Engineer: The target is an unannotated protein from a freshwater metagenome, possibly just one domain of it: MLRKGEVVFSGPIEELLFAQKPTIIVKTEVLADLEKIVAIAQAAGHPAVIRHEEAHIEGPHEWASTLNRSAFEAGIVLSQLNPTMPNLEETFFEMTGAR

The starting nanobody, numbered sequentially along the chain, is: QVQLQESGGGLVQPGGSLRLSCAASGLISSDSVMSWYRQAPGKERELVATTGSDGSRTQYADSVKGRFTISRDNAKNTVSLQMNSLKPEDTAVYYCNLFQLDEDEPGDYWGQGTQVTVSS

Predicted complex (target, then binder):
Amino acid sequence: MLRKGEVVFSGPIEELLFAQKPTIIVKTEVLADLEKIVAIAQAAGHPAVIRHEEAHIEGPHEWASTLNRSAFEAGIVLSQLNPTMPNLEETFFEMTGAR
Amino acid sequence: QVQLQESGGGLVQPGGSLRLSCAASGLISSDSVMSWYRQAPGKERELVATTGSDGSRTQYADSVKGRFTISRDNAKNTVSLQMNSLKPEDTAVYYCNLFQLDEDEPGDYWGQGTQVTVSS
Repeated sequence: MLRKGEVVFSGPIEELLFAQKPTIIVKTEVLADLEKIVAIAQAAGHPAVIRHEEAHIEGPHEWASTLNRSAFEAGIVLSQLNPTMPNLEETFFEMTGAR
Repeated sequence: QVQLQESGGGLVQPGGSLRLSCAASGLISSDSVMSWYRQAPGKERELVATTGSDGSRTQYADSVKGRFTISRDNAKNTVSLQMNSLKPEDTAVYYCNLFQLDEDEPGDYWGQGTQVTVSS
């Protein structure tokens, strides 16, 4: 139930919210360095893919600082480092068909 | 601790083909990235092609796209560069590169280079 001012969750909706996969979006100044970003992420146990000249890394948002440090130590210049999550309200509407 | 050895360079006529190979030895991570770079006299070293650890994801410089193919054999720890339709502007020293994390520290390894000369 997605309503204003309500903070009551039960059952499948709460499971959906906790099943969300926080993502870190990364761009590098040198495009080839995206493969190195993927390598860093995978070595840390974080699934990663490259889409549209961006690395999309599945991992907790607090890992972004670790990634930033690892990239710096590897000599990789990041042009974007963006922790993001799916829109919770849109996810609920997509799943339930509600507006 | 990683060592890279290139081979396959040489002199070839325009329109010809060469296949470069690079053997990696030492402790190679399953998440390593292997690449080919080149450096022409008086120019900065530039990326030619790169491949991720499973060999399925590749990137190419625009100048070689459609003519060069990078491939990787993880059983032999080798990366190859098939170079077709060679042009004089492909003349350069070609370097093999391997990037990986060595115990959470970045490791960036280079071979000695192999000369490719495209000339009639």

Analyst: Every structure here is modelled, so read each effect on binding as a prediction rather than a measurement.

Engineer: Is there any binding penalty from L101V with E105R, both in CDR3?

Analyst: None; the prediction is a large bonus. Val101 rests against the target's Ile40 and Ala43, as leucine does. Glu105 sits near the target's Glu73, a like charge, whereas Arg105 only grazes it. Relief of that repulsion is a plausible explanation, though the edits arrive together. This variant becomes the parent sequence.

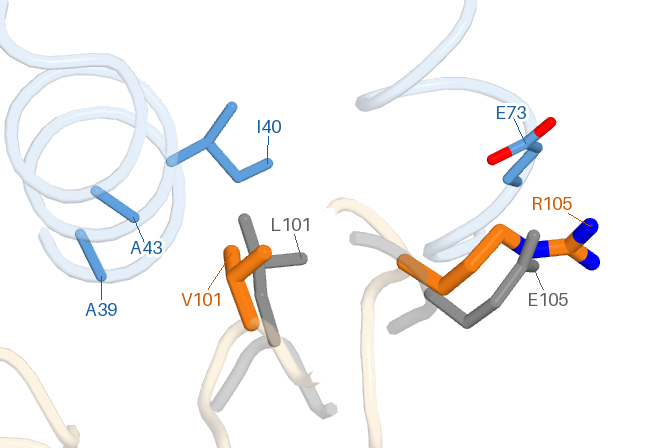
L101V and E105R near target Ile40, Ala43 and Glu73, with old side chains gray, new ones orange and target residues blue. Throughout, dashed lines are the polar contacts of just the one model drawn; only those that persist from model to model count as bonds in the text.

Engineer: Is the variant with F99W and D102L, also in CDR3, going to bind worse?

Analyst: Yes, far worse in the prediction. Phe99 lies against the target's Lys36, Ala39, Ile40 and Ala74. Tryptophan loses Ala74, and the binder's Pro106 loses its contact with target Glu73. Residue 102 makes no consistent contact either way. The larger ring may fit poorly, but D102L could contribute too.

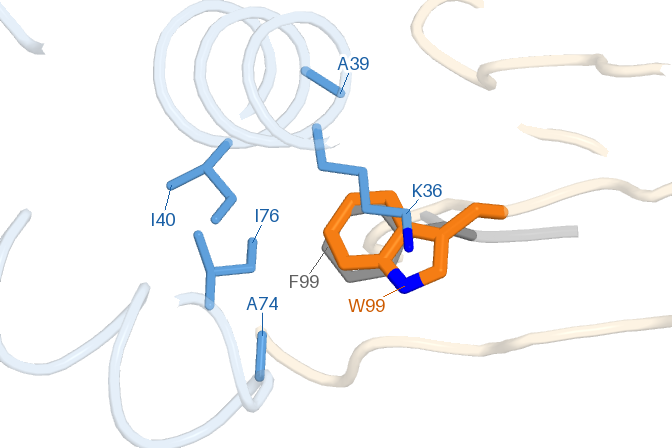
F99W beside target Lys36, Ala39, Ile40 and Ala74.

Engineer: What's the verdict on V33I in CDR1?

Analyst: Unfavourable, with much weaker predicted binding. Val33 sits against the target's Glu35, and with isoleucine the binder has no reliable placement. Perhaps there is no room for even one extra carbon.

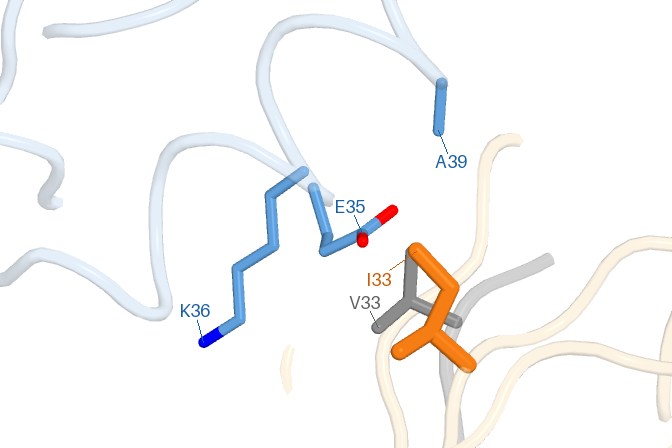
V33I beside target Glu35, Lys36 and Ala39.

Engineer: Is it correct to say that F99I with D108Y in CDR3 outperforms the parent sequence?

Analyst: No, it is predicted to underperform badly, and the binder docks differently. Ile99 leaves phenylalanine's site for the target's Leu17, Leu88 and Phe92. Asp108 only brushes target Lys36, while Tyr108 hydrogen-bonds to target Glu89 and lies against Phe92 and Phe93. These contacts replace the original ones and apparently don't compensate for them.

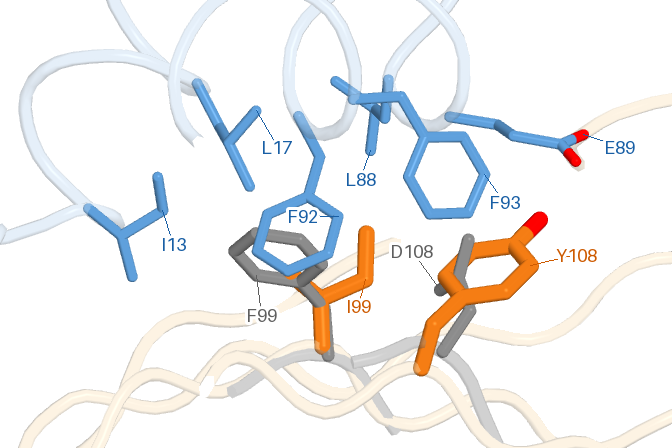
F99I and D108Y near target Leu17, Leu88, Glu89 and Phe92, with the old binder laid onto the new pose.

Engineer: Estimate whether F99L alone improves, impairs or maintains binding.

Analyst: It likely impairs it severely. Phenylalanine's contacts with target Lys36, Ala39, Ile40 and Ala74 give way to an uncertain pose. Leucine is hydrophobic too, so I infer that the ring's size and flat shape matter.

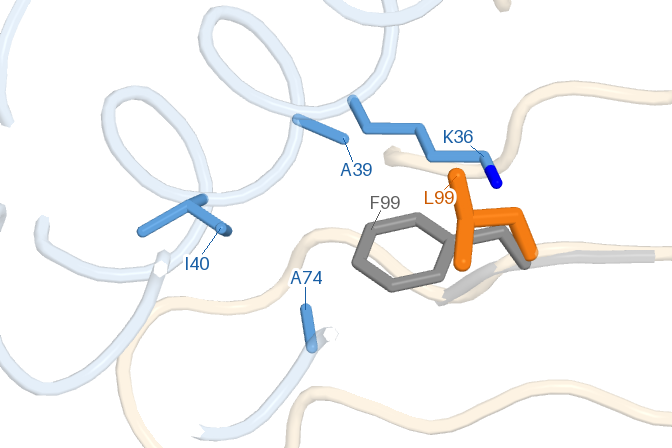
F99L near target Lys36, Ala39, Ile40 and Ala74, with the variant laid onto the earlier pose.

Engineer: Tell me what R57K in CDR2 does to affinity.

Analyst: It lowers predicted affinity sharply. Arg57 forms a salt bridge with the target's Glu35 and lies against both that residue and the target's Ile50. Lysine instead hydrogen-bonds to the backbone of target Ala48. The charge is the same, so arginine's reach and broad guanidinium group probably make the difference.

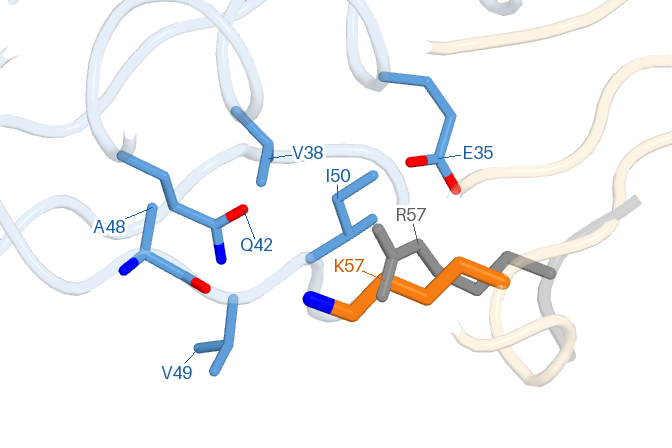
R57K among target Glu35, Ala48 and Ile50.

Engineer: Any penalty from V101D with P106V in CDR3?

Analyst: Yes, a heavy predicted penalty. In the parent sequence, Val101 covers target Ile40 and Ala43, and Pro106 meets target Glu73 and Ala74. The variant has no dependable pose. A carboxylate is costly to bury against a nonpolar patch, and losing proline may loosen the loop; either could be responsible.

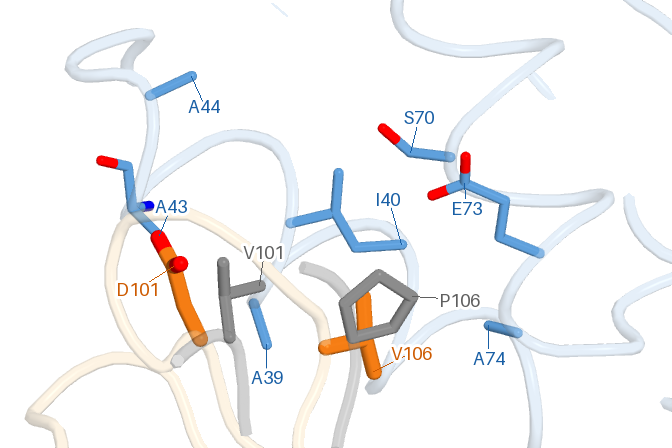
V101D and P106V near target Ile40, Ala43, Glu73 and Ala74, with the variant laid onto the earlier pose.

Engineer: Will D31Y in CDR1 make binding worse?

Analyst: No, it is expected to make it better. Asp31 touches the target's Ala39 and Gln42, while Tyr31 lies against Gln42 and Ala43. An aromatic ring probably suits this uncharged stretch of helix better than a carboxylate does. D31Y joins the parent sequence.

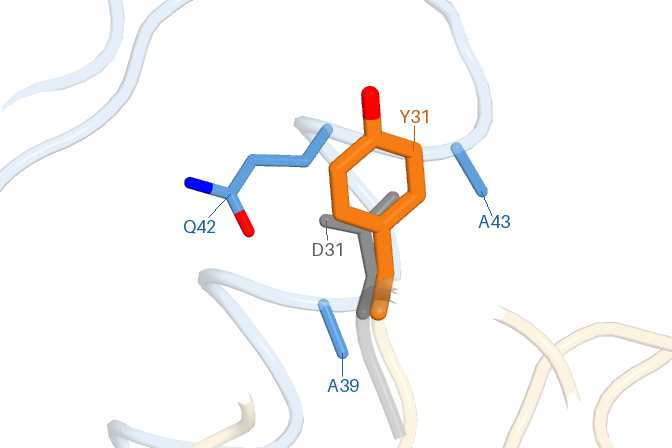
D31Y beside target Ala39, Gln42 and Ala43.

Engineer: What's the verdict on V101L, which restores the starting residue?

Analyst: Neutral; predicted binding is about the same. Both side chains contact target Ile40 and Ala43. The binder's Val33 gains a contact with target Lys36, while its Phe99 loses one with target Ala39. Valine stays, and the tie suggests that E105R supplies most of the first variant's gain.

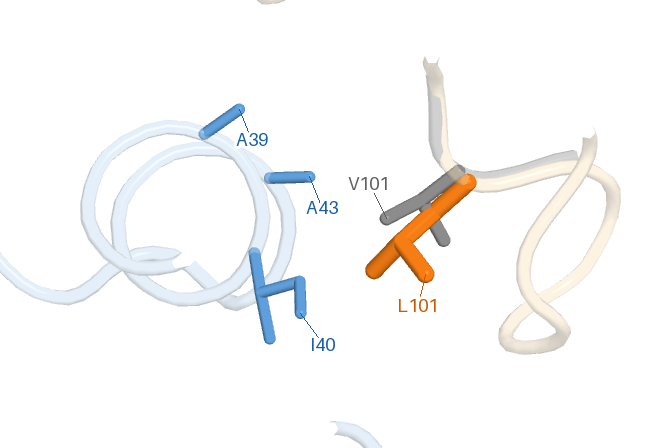
V101L beside target Ala39, Ile40 and Ala43.

Engineer: Does the variant with G52R in CDR2 and D108E in CDR3 outperform the parent sequence?

Analyst: No, it underperforms in the prediction. Gly52 and Asp108 hardly reach the target, whereas Arg52 forms a salt bridge with target Glu35 and touches Val38, and Glu108 pairs with target Lys36. However, the binder's Gln59 shifts to Glu35, giving up target Leu31 and Ala32, including a backbone hydrogen bond. That displacement may cost more than the new salt bridges return.

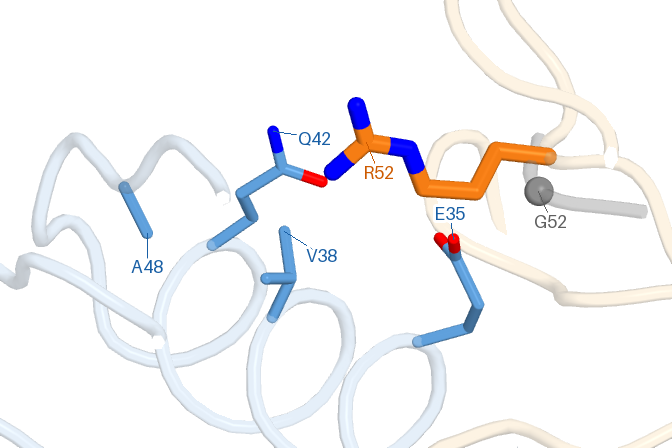
G52R near target Glu35 and Val38.

Engineer: Would you estimate that T50I in CDR2 improves, impairs or maintains binding?

Analyst: It likely improves it. The binder's Thr50 touches target Ala32, and isoleucine extends that contact to Glu35. The added nonpolar surface seems to outweigh the loss of the hydrogen bond from the binder's Gln59 to the Ala32 backbone. T50I is carried forward.

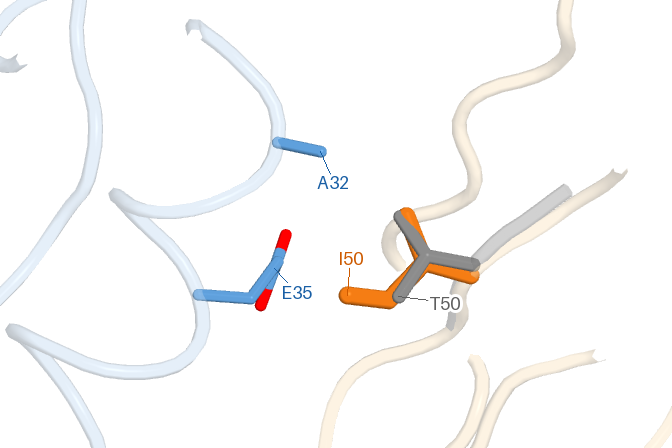
T50I beside target Ala32 and Glu35.

Engineer: Tell me what I50R with R57A does to affinity.

Analyst: It lowers modelled affinity a great deal. Arg50 keeps isoleucine's contacts with target Ala32 and Glu35 and hydrogen-bonds to the Ala32 backbone, but brings its positive charge close to target Lys36. Ala57 still touches Glu35, without the salt bridge or the contact with the target's Ile50. Both changes plausibly hurt.

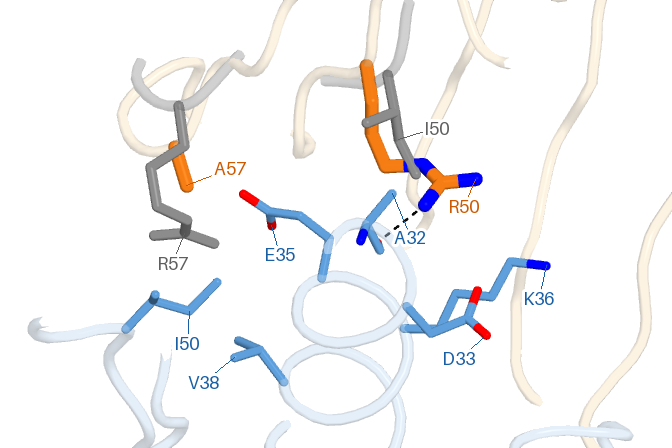
I50R and R57A near target Ala32, Glu35, Lys36 and Ile50.

Engineer: Is there a binding penalty from V33F with I50Y?

Analyst: Yes, a large one is predicted. The binder's Val33 and Ile50 both meet target Glu35, with the isoleucine also on Ala32. With two aromatic rings there, no convincing pose emerges. Crowding would agree with the V33I result, though neither edit is isolated here.

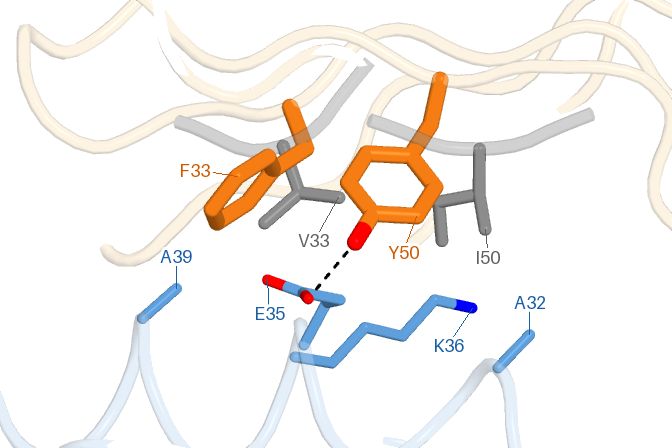
V33F and I50Y near target Ala32, Glu35, Lys36 and Ala39.

Engineer: Is the variant with I50L and S53I, both in CDR2, going to bind worse?

Analyst: Yes, worse by prediction. Leu50 touches target Ala32 and Glu35, just as isoleucine does. Ser53 skims target Gln42, while Ile53 settles against Ala39 and Gln42. The binder's Gln59 loses target Leu31, which may matter, but the contacts don't clearly explain the decline.

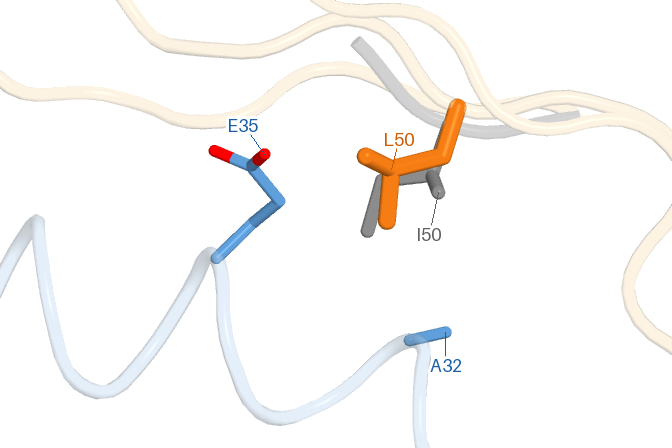
I50L beside target Ala32 and Glu35.

Engineer: And the verdict on S53N with P106M?

Analyst: Unfavourable, with weaker computed binding. Asn53 turns serine's faint contact with target Gln42 into a hydrogen bond. Met106 keeps proline's contacts with target Ser70, Glu73 and Ala74 and adds Ile40, while the binder's Phe99 loses target Ala39. Methionine might nudge Phe99 or make the loop more flexible, but its effect can't be separated from that of S53N.

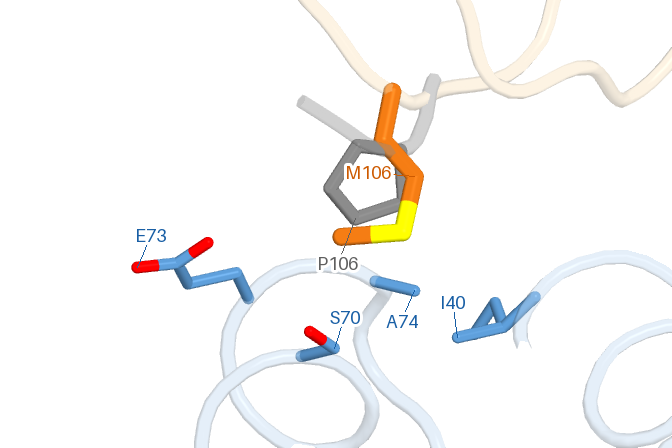
P106M near target Ile40, Ser70, Glu73 and Ala74.

Engineer: Is it correct to say that D108F outperforms the parent sequence?

Analyst: No, it falls far short in the prediction. In the current parent sequence, Asp108 forms a salt bridge with target Lys36. Phenylalanine can't make that pairing, and the binder's placement becomes uncertain. Together with the Tyr108 variant, this suggests that an aromatic ring is a poor substitute for the acid.

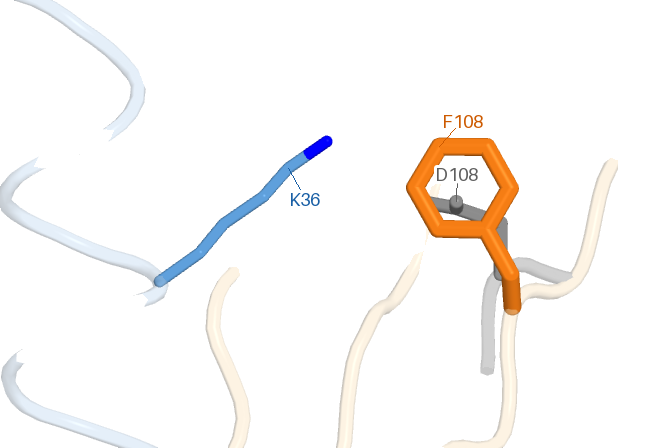
D108F near target Lys36, with the variant laid onto the earlier pose.

Engineer: Estimate whether F99L with D104T in CDR3 improves, impairs or maintains binding.

Analyst: It likely impairs it greatly. Phe99 spans target Lys36, Ala39, Ile40 and Ala74, while Asp104 only grazes target Glu73. The variant yields no trustworthy pose. F99L alone does the same in an earlier parent sequence, so it is the likelier cause.

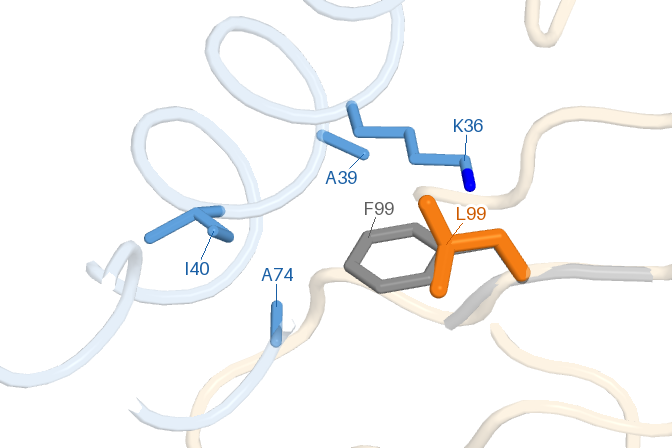
F99L near target Lys36, Ala39, Ile40 and Ala74, with the variant laid onto the earlier pose.

Engineer: Which design comes out best overall?

Analyst: The one carrying D31Y, T50I, L101V and E105R. It has a confidently modelled interface and is predicted to bind far better than the starting nanobody: QVQLQESGGGLVQPGGSLRLSCAASGLISSYSVMSWYRQAPGKERELVAITGSDGSRTQYADSVKGRFTISRDNAKNTVSLQMNSLKPEDTAVYYCNLFQVDEDRPGDYWGQGTQVTVSS

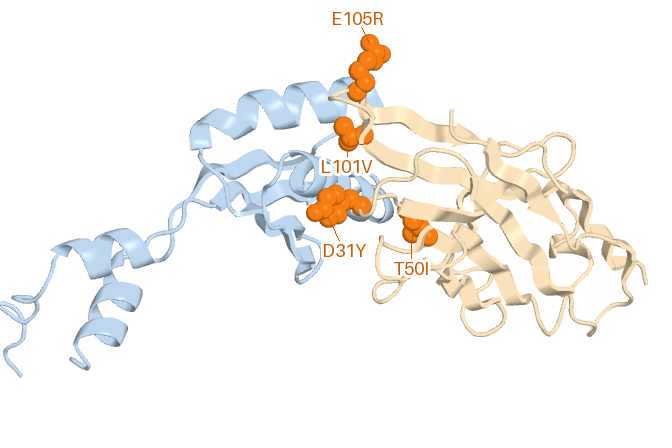
The final complex, with the target pale blue, the binder pale orange and side chains that differ from the start as orange spheres.

Engineer: What does this target want from a binder?

Analyst: The predictions favour close-fitting, mostly nonpolar side chains along the target's helical surface from Leu31 to Ala43 and around Ala74. On the binder, that means phenylalanine at 99 over target Lys36, Ala39, Ile40 and Ala74, valine or leucine at 101, and tyrosine at 31 against target Gln42 and Ala43. Near target Glu35, they favour a compact valine at binder position 33 and isoleucine at 50. The binder's Gln59 and Pro106 also touch the target and seem best left undisturbed.

For charge, they favour the binder's Arg57 paired with target Glu35, its Asp108 paired with target Lys36, and arginine over glutamate at 105, near target Glu73. They argue against replacing Phe99 or Arg57 even with similar residues, enlarging Val33, putting an aromatic ring at 108, or placing like charges together. Extra contacts alone are a poor guide, since several variants add a salt bridge or hydrogen bond, disturb a neighbour's packing and end up with weaker predicted binding.